Researcher: The target is the bacterial NTP pyrophosphohydrolase MazG putative catalytic core domain-containing protein: MALNHRAIGLANELGELSEIIVKIKKLPINNSKRINIIEELGDMCWYLAGVARFLGQDIKPKKVLQYQIHNASDLHQLITKMAIQIGKITEIIKAATYFGKPINCKELSTAFDKLVFAISYLCKTINVSLEAVLKKNIDKLRIRYPEKFTEEKALNRDRSQERKALSK

The starting minibinder is: LILERLKFLLDVSDIKIDPPYVEDGKITVHFRMFILMNAWLELQEIQKQNPGDPEIQKEAEEEKAFVEEQWEKLEEIAKRLEELEQ

A model of the two together, with the target as the first chain:
Amino acid sequence: MALNHRAIGLANELGELSEIIVKIKKLPINNSKRINIIEELGDMCWYLAGVARFLGQDIKPKKVLQYQIHNASDLHQLITKMAIQIGKITEIIKAATYFGKPINCKELSTAFDKLVFAISYLCKTINVSLEAVLKKNIDKLRIRYPEKFTEEKALNRDRSQERKALSK
Amino acid sequence: LILERLKFLLDVSDIKIDPPYVEDGKITVHFRMFILMNAWLELQEIQKQNPGDPEIQKEAEEEKAFVEEQWEKLEEIAKRLEELEQ
């Protein structure tokens, strides 16, 4: 079941993100942890795209207007907010899969949106745009599946990435 | 096979490209690219699960072609959005 795979994936990525976040005792976040957070957020967004595909809905970009992450405690609370929404997504999918209940699409959409908002807060905290997180993950996936998303530009981009990697 | 759930992608004109919304548009474009990759991989899995069914193979290839066509449109929009930020 495609939705079950998405719920399990979100829970897995939350765990991996939490392992990084729990070790952060002060702001600002060092660059090594920042890079790892960016990757886990991208992977989380990948599973959210599967939920969005099921819902037949788009992401609703929302700017973080009143940003209030000042210390490690606020950051840890943000992870708790993500966990709450992933738990709600999992509960809805579990009820349908194992108890034959219809998917409550309104509740699923609400939890989806709140999780996206929490992801956007974390992006702001580590000074990266959500667009950059998504694009970086897309570029990773293109290397993995080049033959199906290849255009002349993608082939040229792949060679450019190889040269950059070699120069490090 | 999965095209009905993807019909919302047919109207790429809803992606905001105006200067105050360029960042929102970029997020939408890249997230739709994720949706398309998700769909493409599922179509490939359906083909692997049904190797001797020519109707499924034909239908999956047609839906893959749709996904690839939408991907090309999204790449054009992404290019326009990058140009607007210059």
């Amino acid at each position: 079941m495609a939705l079950n795979h998405r719920a399990i994936g979100l829970a897995n990525e939350l765990g991996e993100l939490s392992e990084i976040i729990v070790k952060i005792k002060k702001l600002p976040i060092n660059n090594s942890k920042r890079i790892n957070i960016i990757e886990e957020l991208g992977d989380m967004c990948w599973y959210l795209a599967g939920v969005a595909r099921f819902l037949g809905q788009d992401i609703k970009p929302k700017k973080v207007l009143q940003y209030q992450i000042h210390n490690a405690s606020d950051l840890h609370q943000l992870i708790t907010k993500m966990a709450i929404q992933i738990g709600k997504i999992t509960e809805i999918i579990k009820a349908a899969t194992y108890f034959g209940k219809p998917i409550n699409c309104k509740e699923l959409s609400t939890a989806f949106d709140k999780l996206v908002f929490a992801i956007s807060y974390l992006c702001k905290t580590i000074n990266v745009s959500l667009e950059a997180v998504l694009k970086k993950n897309i570029d990773k996936l293109r290397i993995r599946y080049p033959e199906k998303f290849t255009e002349e530009k993608a082939l040229n981009r792949d060679r450019s990435q190889e040269r950059k990697a070699l120069s490090k | 096979l999965i095209l009905e759930r993807l019909k919302f992608l047919l109207d790429v004109s809803d992606i905001k490209i105006d200067p105050p919304y360029v960042e929102d548009g970029k997020i939408t474009v890249h997230f739709r690219m994720f949706i398309l990759m998700n769909a493409w991989l599922e179509l490939q899995e359906i083909q692997k699960q049904n190797p001797g069914d020519p109707e499924i193979q034909k239908e999956a290839e047609e839906e893959k072609a749709f996904v690839e066509e939408q991907w090309e449109k999204l790449e054009e929009i992404a290019k326009r959005l990058e140009e607007l930020e210059q």

Modeller: All structures and binding outcomes here are computed predictions, not measurements.

Researcher: What is your verdict on the binder swaps F8Y+R32E: a help, a hindrance, or neither?

Modeller: A large predicted hindrance, so the start remains the parent sequence. Binder R32 forms a salt bridge with target D58, whereas E32 sets acid against acid, probably causing repulsion. The ring at binder position 8 also leaves target G56 and Q57 for F54.

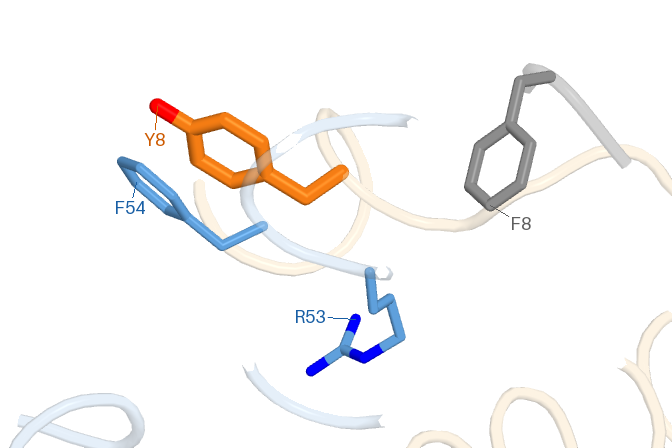
F8Y near target R53 and F54, with the old binder laid onto the new pose, the old side chain gray, the new orange and target residues blue. Here and below, any dashes link polar atoms that lie close in one sampled model; the text follows the consensus of the predictions, so the two can differ.

Researcher: I27F+E68A would impair recognition of the target. True?

Modeller: True, as modelled. Binder F27 reaches target I59, K60 and L134 beyond the isoleucine's contacts, but binder F31 loses target L48 and F112. The larger ring may unseat its neighbour. E68A removes only a glancing touch on target K148.

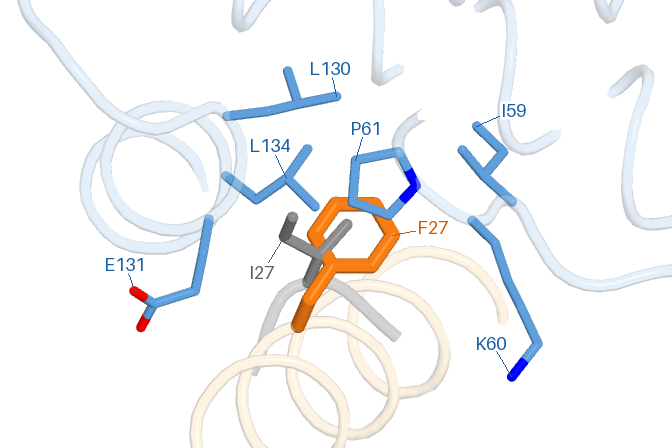
I27F among target I59, K60, P61, L130, E131 and L134.

Researcher: Tighter or looser binding after L6S+I27E?

Modeller: Looser, by prediction, and the pose shifts. Binder S6 still meets target R53, but E27 gives up the isoleucine's contacts with target P61 and L130, keeping only E131. A carboxylate probably suits this largely nonpolar patch poorly.

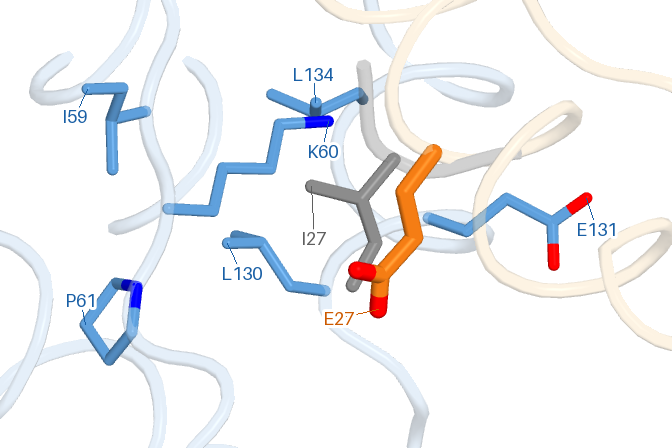
I27E near target P61, L130 and E131.

Researcher: Does K26E+R32A strengthen the binder's hold?

Modeller: No, predicted binding gets much weaker. Binder A32 cannot form the salt bridge to target D58, and E26 replaces a positive charge beside target E131 with a negative one. Either could contribute.

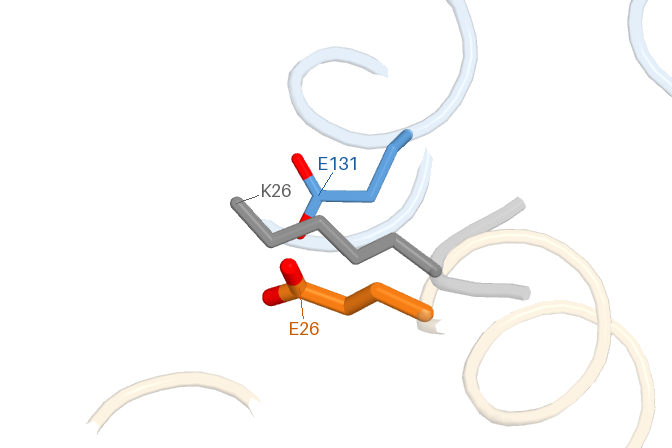
K26E beside target E131.

Researcher: If K26M+A39W+L41F were the only difference from the parent sequence, would binding remain the same?

Modeller: No, it is expected to decrease. Binder M26 still touches target E131, and F41 keeps target W46 and Y145. Binder W39 rests on target R53, which alanine only grazed, while binder R5 loses its hydrogen bond to the target's F54 backbone. The contacts single out no swap.

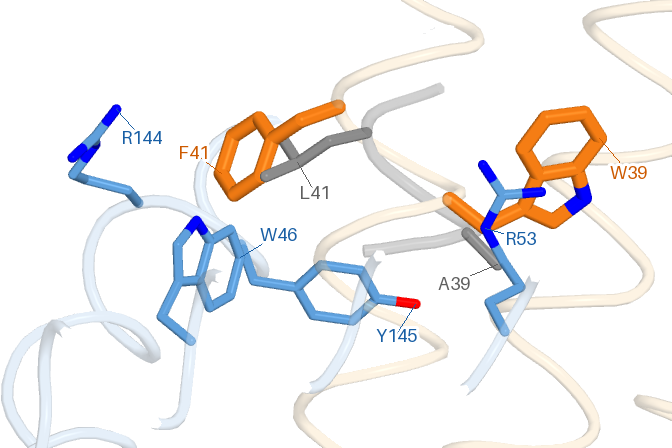
L41F and A39W near target W46, R53, R144 and Y145.

Researcher: Is E23K+I35A a help, a hindrance, or neither?

Modeller: A predicted hindrance. Binder A35 keeps target R53 but no longer reaches A49, and binder F31 loses target F112, suggesting looser hydrophobic packing. Binder E23 had only a faint contact with target S129 to lose.

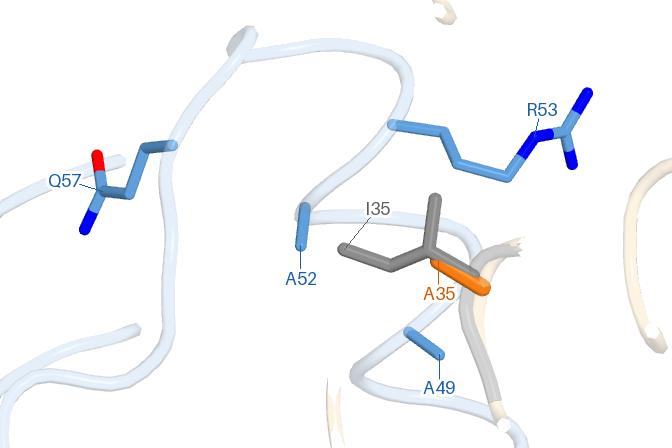
I35A near target A49, A52, R53 and Q57.

Researcher: D24K+A39S would impair recognition. True?

Modeller: Not true; modelled recognition stays about steady. The longer binder K24 reaches past target P61 to K62 and L65, while S39, like alanine, only brushes target R53. Lost binder contacts with target L130 and L48 may offset the gains. The parent sequence is still the start.

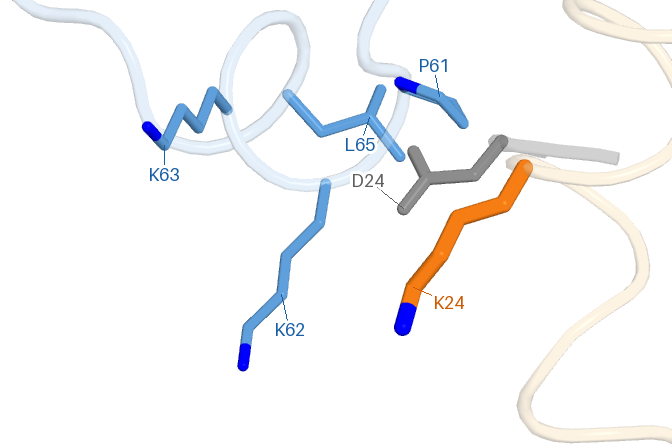
D24K beside target P61, K62, K63 and L65.

Researcher: Tighter or looser after F34L+N38Q?

Modeller: Tighter, by prediction, and both swaps enter the parent sequence. Binder L34 keeps target C45, W46 and I138 while releasing L134 and N137. Binder Q38 retains the asparagine's hydrogen bonds to target R6 and the W46 backbone, adding others to R53 and the G50 backbone. Its longer reach plausibly helps, though neither swap is isolated.

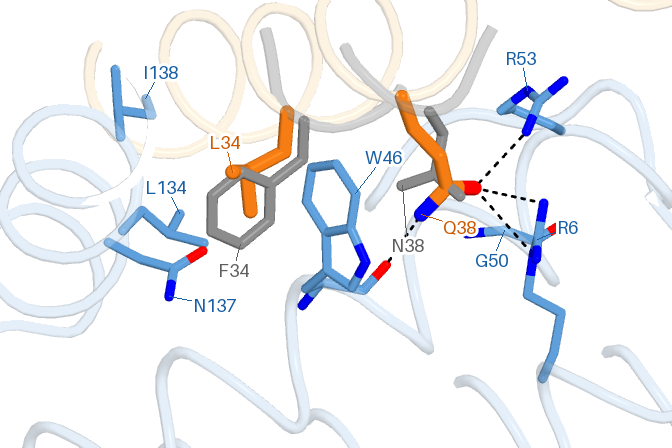
F34L and N38Q among target R6, W46, G50, R53, L134, N137 and I138.

Researcher: Does I27K+A39F+E68Y strengthen the hold?

Modeller: No, computed binding weakens. Binder K27 loses target I59 and P61, again suggesting a poor place for charge. Binder F39 scarcely meets target R53, and binder Q38 loses its hydrogen bond there. Binder Y68 gains one to target E152, apparently without compensating.

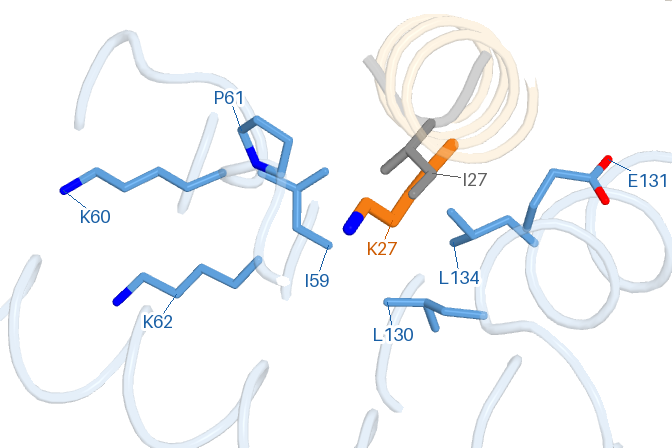
I27K near target I59, P61, L130 and E131.

Researcher: With Q38L+E82I as the only difference, would binding remain the same?

Modeller: No, it is predicted to decrease. Binder L38 touches target R6 and W46, but its hydrocarbon side chain cannot make the glutamine's hydrogen bonds. That probably outweighs any relief from removing binder E82's negative charge near target E131.

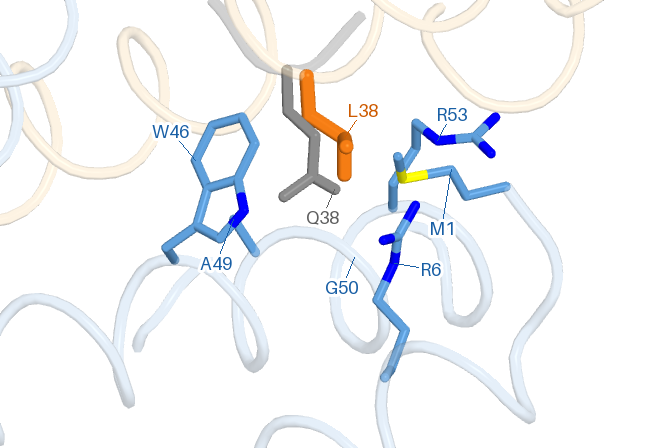
Q38L near target R6, W46, G50 and R53.

Researcher: Your verdict on R5A+K26Q+L34R?

Modeller: A large hindrance, as modelled. Binder R34 hydrogen-bonds to target N137 and the L134 backbone but abandons C45 and I138, and placing charge in that hydrophobic site is probably costly. Binder A5 also loses the arginine's hydrogen bond to target F54, while binder Q26 stays against target E131.

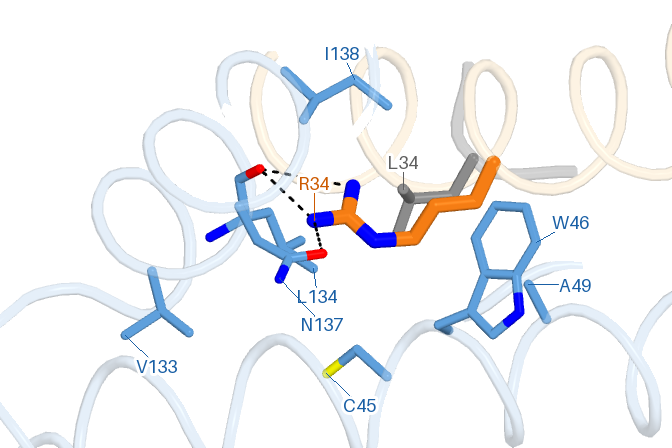
L34R among target C45, W46, L134, N137 and I138.

Researcher: F31M+M37Y+Q38A would impair recognition. True?

Modeller: True, predicted recognition falls sharply. Binder F31 nestles among target L48, A49, A52, I59, F112 and L134; methionine keeps only I59 and L134. Binder A38 loses all the glutamine's hydrogen bonds. Together these losses seem to outweigh binder Y37's new hydrogen bonds to the target backbone at L141 and Y145.

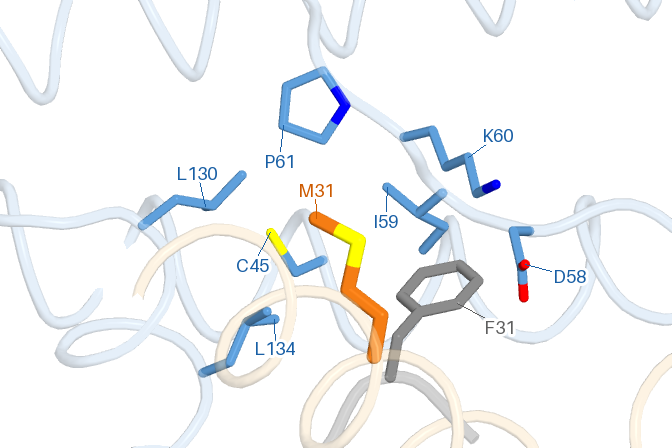
F31M near target C45, I59, L130 and L134.

Researcher: Tighter or looser after D24E+E42F?

Modeller: Neither, really, by prediction, so these swaps are dropped. Binder F42 lies against target R53 but forfeits the glutamate's salt bridges to R6 and R53. Binder E24 adds contacts with target K62 and L65, which may balance that.

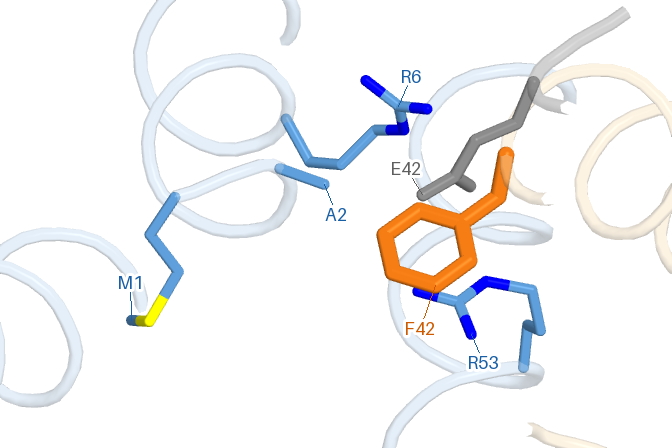
E42F near target M1, A2, R6 and R53.

Researcher: Does D14S+H30Y+Q38D strengthen the hold?

Modeller: Yes, predicted binding strengthens, and all three join the parent sequence. Binder D38 trades the glutamine's hydrogen bonds for salt bridges with target R6 and R53. Binder Y30 keeps the histidine's target partners, E131, L134, K135 and I138, and S14, in a binder loop, just grazes target D58. Charge pairing is a plausible cause, but this step cannot separate the swaps.

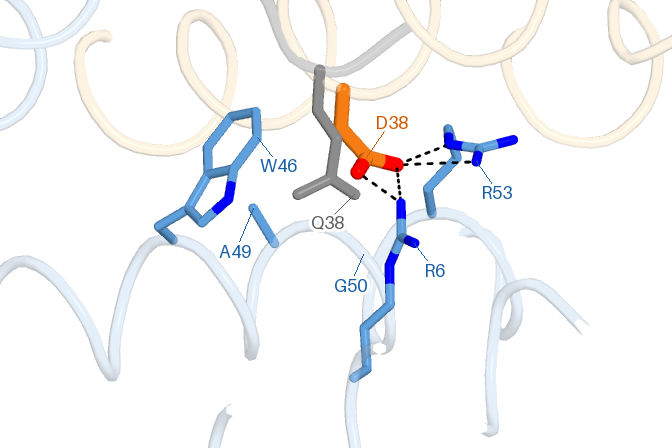
Q38D near target R6, W46 and R53.

Researcher: If W71F+E72R were the only difference, would binding remain the same?

Modeller: Yes, it is expected to stay about the same. On the binder's third helix, the smaller F71 ring still meets target F149. Binder R72 exchanges the glutamate's salt bridge with target K153 for contact with L155, suggesting some tolerance here.

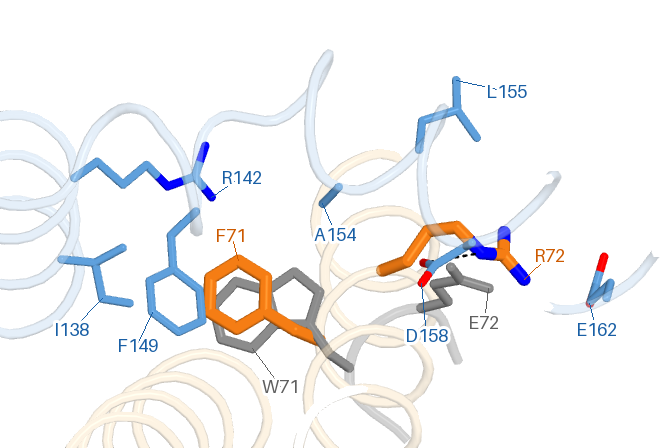
E72R and W71F near target F149, A154 and L155.

Researcher: Which design is best overall?

Modeller: The one carrying D14S+H30Y+F34L+N38D, predicted to bind far better than the start, with a confidently modelled interface: LILERLKFLLDVSSIKIDPPYVEDGKITVYFRMLILMDAWLELQEIQKQNPGDPEIQKEAEEEKAFVEEQWEKLEEIAKRLEELEQ

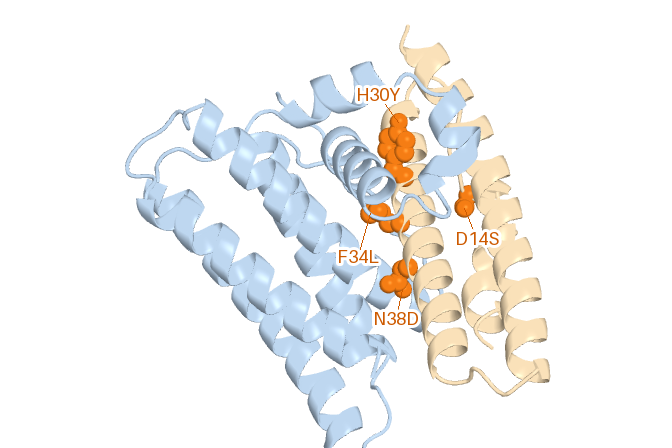
The final complex, with the target pale blue, the binder pale orange and side chains that differ from the start as orange spheres.

Researcher: What does this target want from a binder?

Modeller: The predictions favor a hydrophobic face on the binder's second helix: I27 against target P61 and L130, aromatic F31 reaching target L48 and F112, L34 against target C45 and W46, and I35 over target A49. Around it, they favor binder R32 opposite target D58, and a polar side chain at binder position 38, glutamine or the best design's aspartate, facing target R6 and R53. Binder positions 24, 42, 71 and 72 appear more forgiving.

They disfavor charge at binder positions 27 and 34, a bulky ring at 27, smaller side chains at 31 and 35, losing the arginine at 32, and nonpolar residues at 38. Since every step combines swaps, each of these preferences is an inference.